The target was the thioesterase domain-containing protein from Methylobacter sp. YRD-M1.

Target sequence (residues cited without a prefix): MINGFPIRVEFEDVDSYKIAHHTKLLAYMERARTLYFRNDGISLKKLPFAILVYQVSMRFIKPAKLFDELIVTAKIRECDGYTFKVDQKIFRDDELLVKAQVVHALQDFTTYEMVLVPDSIINMSGI

Starting antibody Fv (heavy chain H:, light chain L:, each numbered sequentially): VH: EVQLQESGPSLVKPSQTLSLTCSVTGDSIELHEWNWIRKFPGNKLEYMGYINDFGSTGYSPSLKSRISITRDTSKNQHYLQLNSVTSEDTATYYCASYEEGPTSVKEYWGQGTTLTVSS VL: DIVMTQSHKFMSTSVGHRVSITCKASQDINNKLAWYQQKPGQSPKLLIYWASNRYTGVPDRFTGSGSGTDFTLTISNVQSEDLADYFCQQQYSDIWTFGGGTKLEIK

Backbone model:
Amino acid sequence: MINGFPIRVEFEDVDSYKIAHHTKLLAYMERARTLYFRNDGISLKKLPFAILVYQVSMRFIKPAKLFDELIVTAKIRECDGYTFKVDQKIFRDDELLVKAQVVHALQDFTTYEMVLVPDSIINMSGI
Amino acid sequence: EVQLQESGPSLVKPSQTLSLTCSVTGDSIELHEWNWIRKFPGNKLEYMGYINDFGSTGYSPSLKSRISITRDTSKNQHYLQLNSVTSEDTATYYCASYEEGPTSVKEYWGQGTTLTVSS
Amino acid sequence: DIVMTQSHKFMSTSVGHRVSITCKASQDINNKLAWYQQKPGQSPKLLIYWASNRYTGVPDRFTGSGSGTDFTLTISNVQSEDLADYFCQQQYSDIWTFGGGTKLEIK
């Protein structure tokens, strides 16, 4: 049983030492969150609001290397009405490489005002 | 390897604040999520809440108005505070960690500390 | 809150027999279910995670089954040291909840 989304480190993602750039690790986490929303039946195109990244906190524990087979996890955590947090981890096998917390805010496409987090997001099961 | 130890008073008067410490050895508390659980005299367990490795907290709805979980990374300790206690808060209190990996989990528990709320 | 119900507070069995402890969730929790054992004077010990995965060091006579809302812990070839309280716990939501517990007595 595998808990999370698989992502492989590619040539375009690494530096001359074959280590993945931190910005690519952030992109992997975004891809995992996008798949997480889609797997729970949330169509990003049909929402009347944007899901924006408000804050990212990351800890880089060990480097990800070229051709590593990674598993990226995502779990919805605390919601404070207008924001919600997603806790994410990146593993190589069972070895923890990165821990992250991503705070999201919702913004109405028309008014540009903050939107209360709907129950459909609060009740997501994670991956 | 990772070891947890609860400490604090064994007796607290009603309406006071319960304060407990979990001391951690064998790893940094910044690398783990920490949980508080209590067991009542009637043998029921209650999950109280957590503090994660970024300092964010989540609390049981029944306790949310009275509970606070904090940490001091320089002392490698995390703390439980419960305000306005009553005799119904008499319990054995545990701190624990629970880590999910992609294929397995890892957990550690303290030994527990019993706290009585009584006049 | 997700309510976890263990319908039997007490169960009695004999060494070498098989016993099944049940747990029902108030909503679908997929496989996010753990089973804990607690012996007198000890901290809870994880037996089963993700409904059916045995935790490290747990004897293979302990088996978890079920998904969704209905879960079972089966103890085959019960031993005298299996005298304990058994709790299910959902780990589906941000805030976890325990079942009311089942005390297993060995005669």

All structures and binding effects described here were predicted by computation, and none was measured.

Due to H:p.Glu99Asp, the predicted interaction was neither strengthened nor weakened. In CDR-H3, H:Glu99 had formed salt bridges with the target's Lys89 and Lys99. Aspartate kept the charge but was a methylene shorter, and it held no lasting contact with the target. The contacts do not explain why losing those bridges cost so little, and the starting antibody remained the working design.

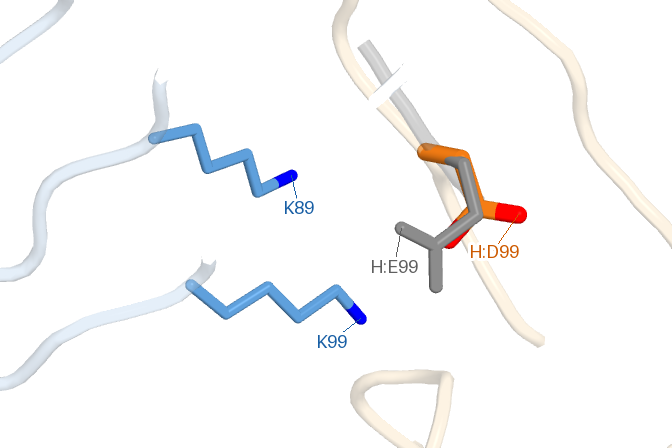
H:p.Glu99Asp beside Lys89 and Lys99, with the old side chain in gray, the new one in orange and the target's residues in blue. Only one of the repeated predictions is pictured each time, with dashes for its possible hydrogen bonds; some don't hold up in repeat predictions, and the text doesn't count them.

Carrying H:p.Tyr50Ser, the modelled complex appeared less stable than that of the working design. The CDR-H2 tyrosine had lain against Arg77, whereas serine hardly reached it. An aromatic ring offers a broad face to an arginine side chain, and losing that face probably mattered more than the contacts gained elsewhere, among them a salt bridge from H:Glu30 to Arg59. The substitution was dropped.

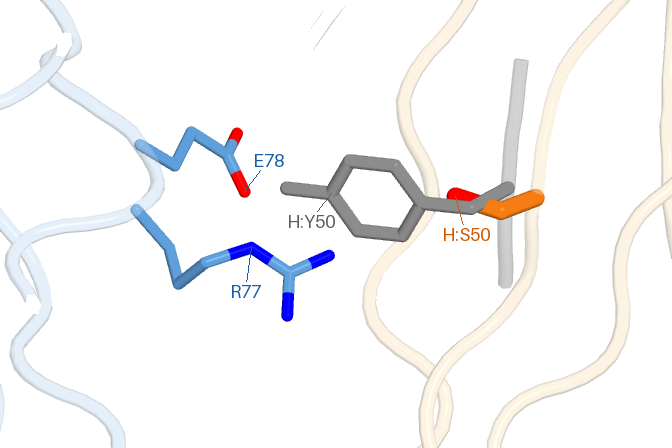
H:p.Tyr50Ser, shown with Arg77 and Glu78 of the target.

Next came H:p.Pro102Leu, which was predicted to help binding. The CDR-H3 proline had rested against Ile71, Phe91 and Asp94, with a main-chain hydrogen bond to Asn3. Leucine stayed on Ile71 and Phe91, traded Asp94 for Ile2, and moved the main-chain bond to Ile2 as well. Its branched side chain plausibly suited this more uniformly hydrophobic setting. Next door, H:Thr103 drew closer to Asp94, although H:Asn52 lost its hydrogen bond to Asp87. This mutant became the working design.

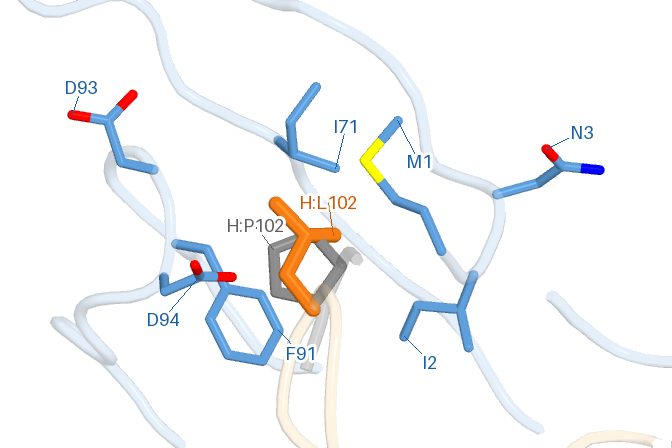
H:p.Pro102Leu among Met1, Ile2, Asn3, Ile71, Phe91, Asp93 and Asp94.

With H:p.Glu100Tyr, the computed interaction was severely undermined. H:Glu100 had hydrogen-bonded to Lys89 through its backbone, while the tyrosine only grazed Lys89 and Phe91. The main-chain bond from H:Leu102 to Ile2 also went, as did the salt bridges from H:Glu99 to Lys99 and from H:Asp53 to Arg59. New hydrogen bonds to Asp94 did not compensate. The spread of the losses suggested that the bulky ring had shifted CDR-H3, and it was not kept.

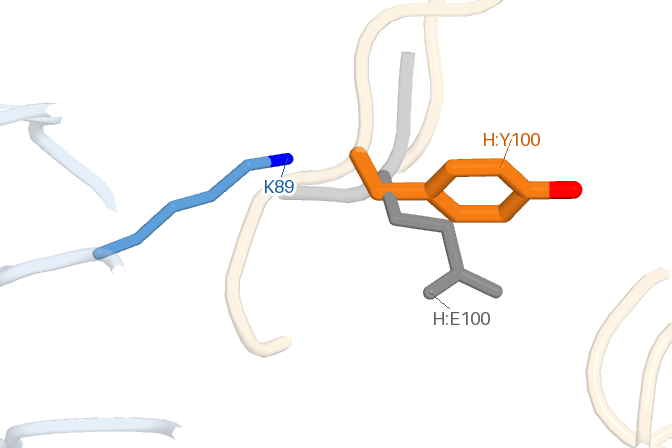
H:p.Glu100Tyr next to the target's Lys89.

Carrying H:p.Thr103Tyr, the predicted complex looked about as stable as that of the working design. Threonine had touched Met1 and Asp94 and hydrogen-bonded to Asp94 through both side chain and backbone. Tyrosine gave up those bonds but spread over Met1, Asp93 and Asp94. The added surface apparently balanced the lost polar contacts, and threonine stayed.

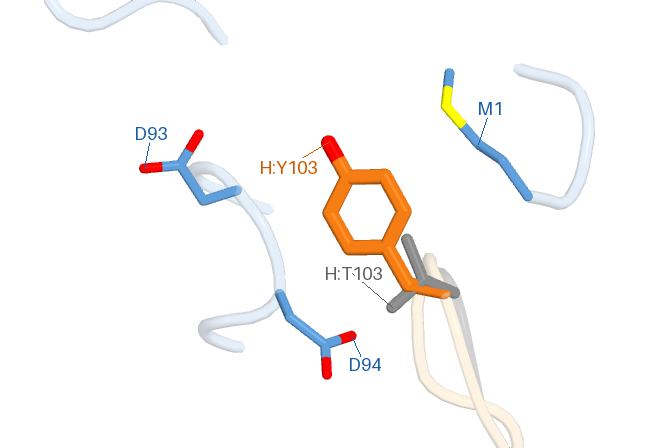
H:p.Thr103Tyr with Met1, Asp93 and Asp94.

On the light chain, L:p.Asp94Asn made no real difference to predicted binding. This CDR-L3 aspartate had formed a salt bridge with Arg77 and a hydrogen bond to the backbone of Glu78, but it also sat close to the negative charge of Glu78. Asparagine hydrogen-bonded to Arg77 and the Ile76 backbone, and lay against Arg77 and Ile127. Removing the charge probably surrendered an attraction and a repulsion together. The working design was left as it was.

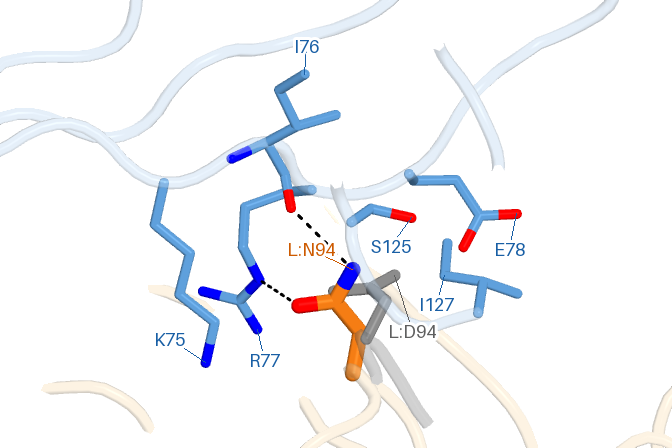
L:p.Asp94Asn with Lys75, Ile76, Arg77, Glu78, Ser125 and Ile127.

Due to H:p.Asp53Ser + H:p.Leu102Pro + L:p.Asp94Asn, the modelled interaction was reinforced. In CDR-H2, H:Ser53 kept the backbone hydrogen bond to Arg59 but gave up the aspartate's salt bridges to Arg59 and Lys99. The restored H:Pro102 sat on Ile71, Phe91 and Asp94 again, without leucine's hold on Ile2. L:Asn94 bonded to the backbone of Ile76 and Arg77 and to the Arg77 side chain, while H:Tyr50 switched its hydrogen bond from Arg77 to Glu78.

On their own, the asparagine had been neutral and leucine had outdone proline. The serine was never tested alone, however, so the gain could have come from it or from the combination. All three substitutions passed into the working design.

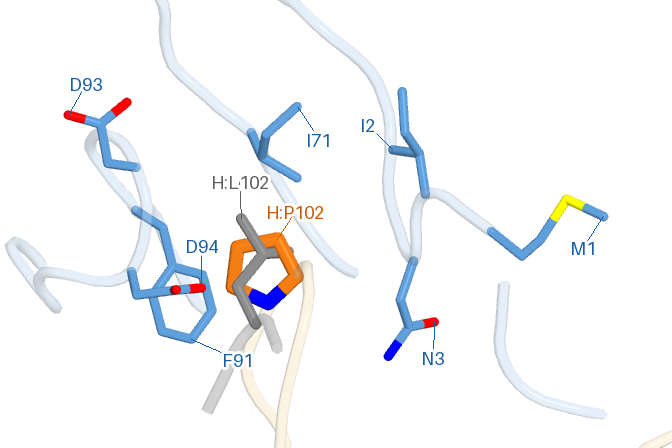
H:p.Leu102Pro among Met1, Ile2, Asn3, Ile71, Phe91, Asp93 and Asp94.

Carrying H:p.Glu30Asp + H:p.Leu31Trp + H:p.Ser104Gly, the computed complex appeared far less stable. In CDR-H1, H:Asp30 replaced a backbone hydrogen bond to Arg59 with a salt bridge. H:Trp31, like leucine, leaned on Ile61 and bonded to Lys99 through its backbone. H:Gly104 in CDR-H3 was as marginal to Asp94 as serine had been. Elsewhere, H:Tyr50 lost its bond to Glu78. These modest changes did not account for so large a drop, and no single substitution could be blamed. None was retained.

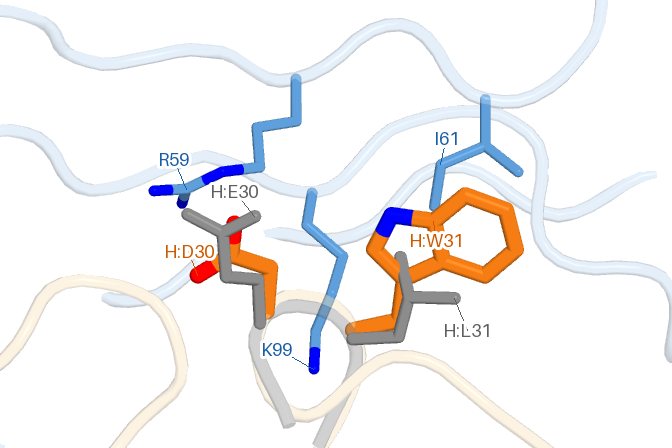
H:p.Leu31Trp and H:p.Glu30Asp with Arg59, Ile61 and Lys99.

H:p.Thr103Tyr then returned on the new background, where it left predicted binding essentially unchanged. Threonine's hydrogen bonds to Asp94 gave way to ring contacts with Ile2 and Asp93. H:Pro102 slipped off Asp94, and H:Glu100 regained its backbone bond to Lys89. As before, the site seemed to accept either a small hydrogen-bonding residue or a larger aromatic one, and the working design kept threonine.

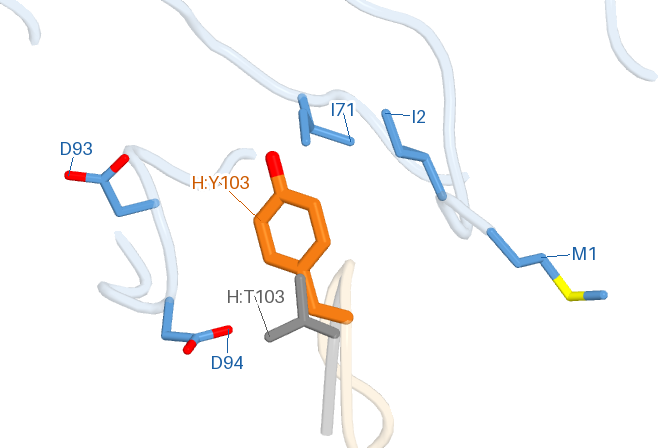
H:p.Thr103Tyr with Met1, Ile2, Ile71, Asp93 and Asp94.

Due to L:p.Asn94Gly, the predicted interaction was weakened. Asparagine had nestled against Arg77 and bonded to it and to the neighbouring target backbone. Glycine offered only a hydrogen bond from its own main chain to Arg77, and the contacts of H:Tyr50 with Glu78 and of H:Leu31 with Ile61 also suffered. Since aspartate and asparagine had performed alike, this position probably needed a short polar side chain more than a charge. Asparagine stayed.

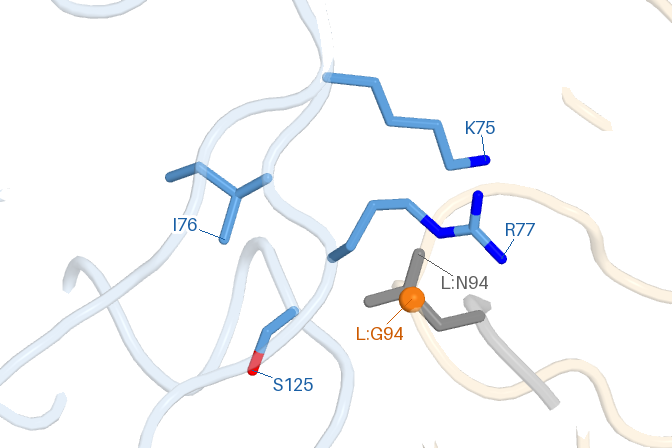
L:p.Asn94Gly with Lys75, Ile76, Arg77 and Ser125.

Carrying H:p.Ser53His, the modelled complex looked less stable than that of the working design. Histidine leaned on Lys99 but lacked the backbone hydrogen bond to Arg59 that both serine and aspartate had made. H:Glu99 also lost its salt bridge to Lys99, and H:Leu31 left Ile61. The ring may have been too large to let the loop settle against the target's strands, and it was discarded.

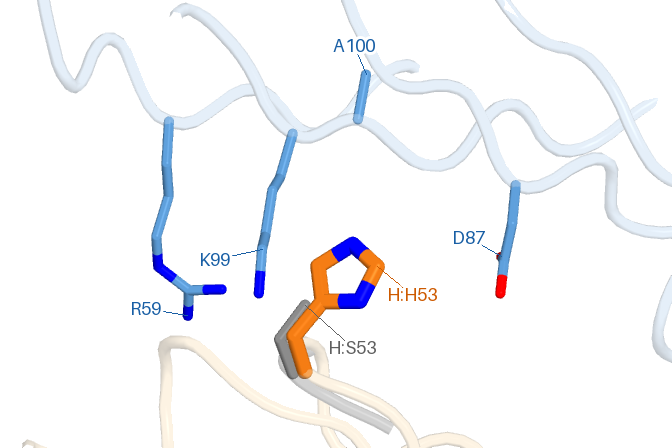
H:p.Ser53His with Arg59, Asp87, Lys99 and Ala100.

Further along CDR-H2, H:p.Ser56His was predicted to hurt binding. The serine hydroxyl had hydrogen-bonded to Lys85 and Gln101. Histidine kept the bond to Gln101 but merely rested against Lys85, and H:Asn52 lost its own bond to Gln101. The larger side chain seemed to disturb a compact polar network, so serine was retained.

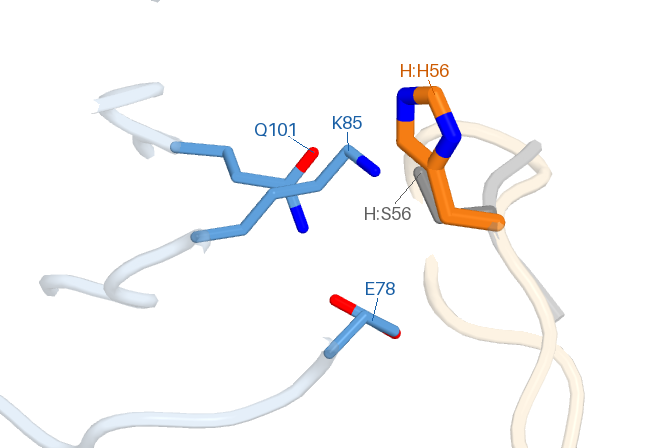
H:p.Ser56His with Glu78, Lys85 and Gln101.

With H:p.Tyr50Glu, the computed interaction was undermined. Tyrosine had covered Arg77 and Glu78 and hydrogen-bonded to the latter. Glutamate stayed against Arg77 and formed a salt bridge with it, but left Glu78. Meanwhile L:Asn94 lost a hydrogen bond to Arg77 and H:Glu99 its bridge to Lys89. Taken with the earlier serine mutant, this suggested that neither a hydroxyl nor a complementary charge could replace the ring. Tyrosine stayed.

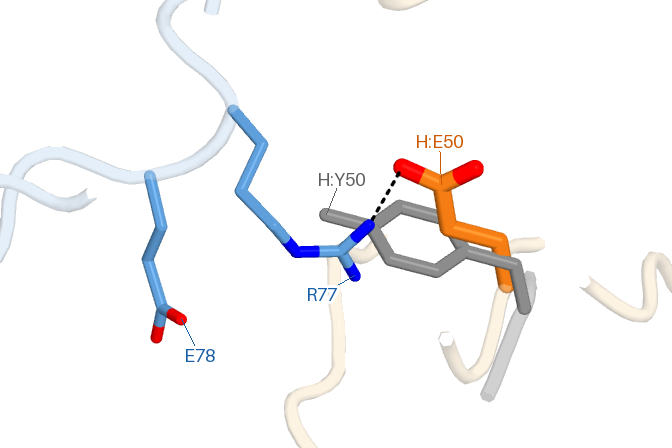
H:p.Tyr50Glu with Arg77 and Glu78.

Carrying H:p.Glu33Ser, the predicted complex appeared less stable. This CDR-H1 glutamate had formed a salt bridge with Arg77 while lying near the like-charged Asp87. Serine removed both interactions and only brushed Lys99, and L:Asn94 lost its bond to the Ile76 backbone. The bridge was apparently worth more than relief from the repulsion, and glutamate was kept.

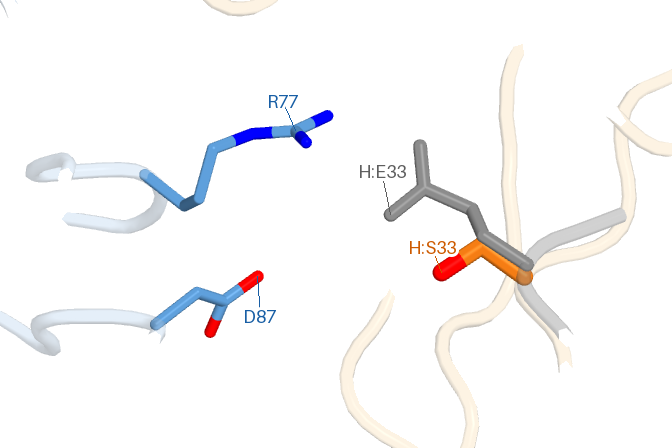
H:p.Glu33Ser with Arg77 and Asp87.

The combination H:p.Leu31Arg + H:p.Ser56Asp + L:p.Gln91Asn was expected to hurt binding badly. H:Arg31 preserved the backbone bond to Lys99 but lost leucine's hydrophobic contact with Ile61. H:Asp56 gained a salt bridge to Lys85 and still bonded to Gln101, but brought its charge near Glu78. In CDR-L3, L:Asn91 scarcely met Lys75, just like the glutamine before it.

Elsewhere, H:Phe54 came off Met58, H:Glu99 lost its bridge to Lys99, and H:Asn52 lost Gln101, as it had with histidine at H:56. Either heavy-chain substitution was a plausible cause, but none of the three was isolated, and the mutant was set aside.

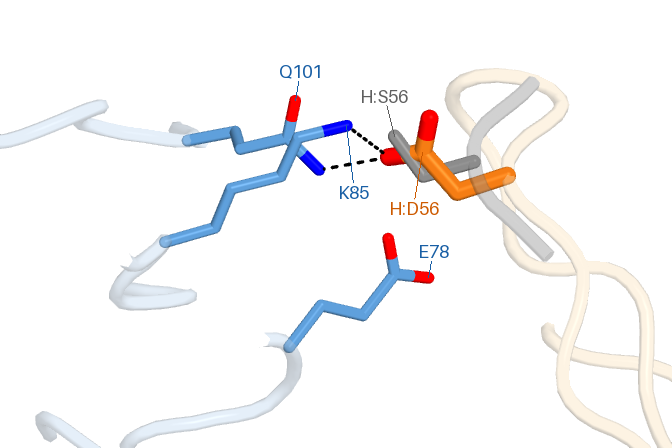
H:p.Ser56Asp with Glu78, Lys85 and Gln101.

Due to H:p.Gly101Arg, the predicted interaction was reinforced. The CDR-H3 glycine had made only glancing contact with Asn3 and Phe91. Arginine lay against Phe91 and Asp94, and no contact was lost elsewhere. Its long side chain probably filled space that glycine had left empty. The positive charge may also have suited Asp94, although no salt bridge was seen. This mutant became the working design.

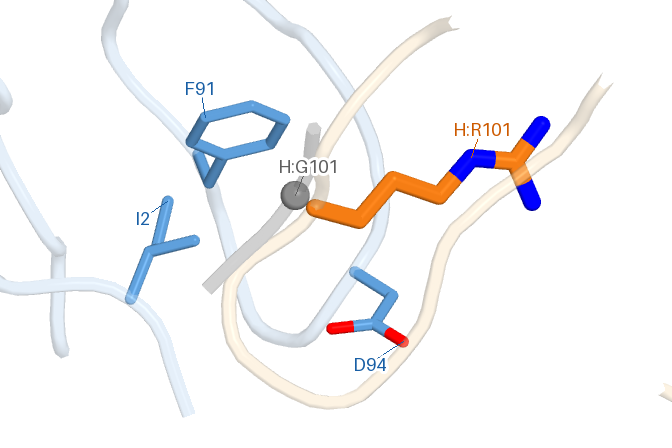
H:p.Gly101Arg with Ile2, Phe91 and Asp94.

That mutant was the best design overall, with a confidently modelled interface and far better predicted binding than the starting antibody. It differed from the start by H:p.Asp53Ser + H:p.Gly101Arg + L:p.Asp94Asn.

Final sequence: VH: EVQLQESGPSLVKPSQTLSLTCSVTGDSIELHEWNWIRKFPGNKLEYMGYINSFGSTGYSPSLKSRISITRDTSKNQHYLQLNSVTSEDTATYYCASYEERPTSVKEYWGQGTTLTVSS VL: DIVMTQSHKFMSTSVGHRVSITCKASQDINNKLAWYQQKPGQSPKLLIYWASNRYTGVPDRFTGSGSGTDFTLTISNVQSEDLADYFCQQQYSNIWTFGGGTKLEIK

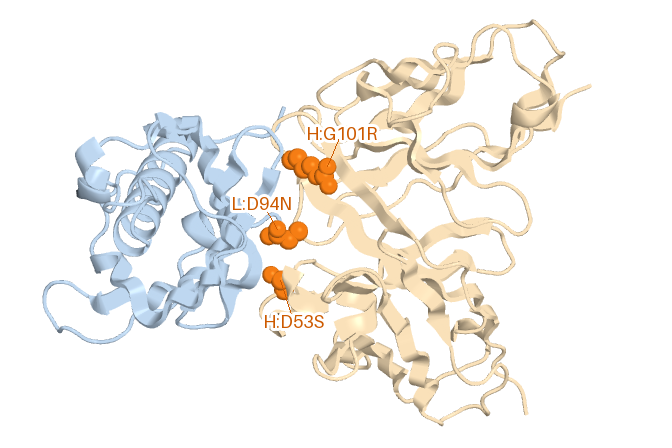
The whole final complex, with the target in pale blue, the binder in pale orange and the side chains that differ from the start as orange spheres.

For this target, the predictions favored surrounding Arg77 with an aromatic ring at H:50, a carboxylate at H:33 and a short polar side chain at L:94. Along the neighbouring strands, they favored serine at H:53, whose backbone bonded to Arg59, and serine at H:56, between Lys85 and Gln101. H:Phe54 lay across Ser57 to Arg59 and Lys99 to Gln101, though it was never varied. H:Leu31 rested on Ile61 and was replaced only within combinations, both of which fared far worse.

In CDR-H3, the models favored covering the patch around Ile71 and Phe91, with arginine at H:101 and a nonpolar residue at H:102. Leucine won there as a single substitution, although the final design carried proline. H:103 tolerated threonine or tyrosine, and H:99 either acidic residue.

The predictions argued against tyrosine at H:100, histidine at H:53 or H:56, and stripping away the side chains around Arg77. Salt bridges alone were a poor guide, since several mutants that gained one were predicted to bind less well, while others gave them up at no apparent cost.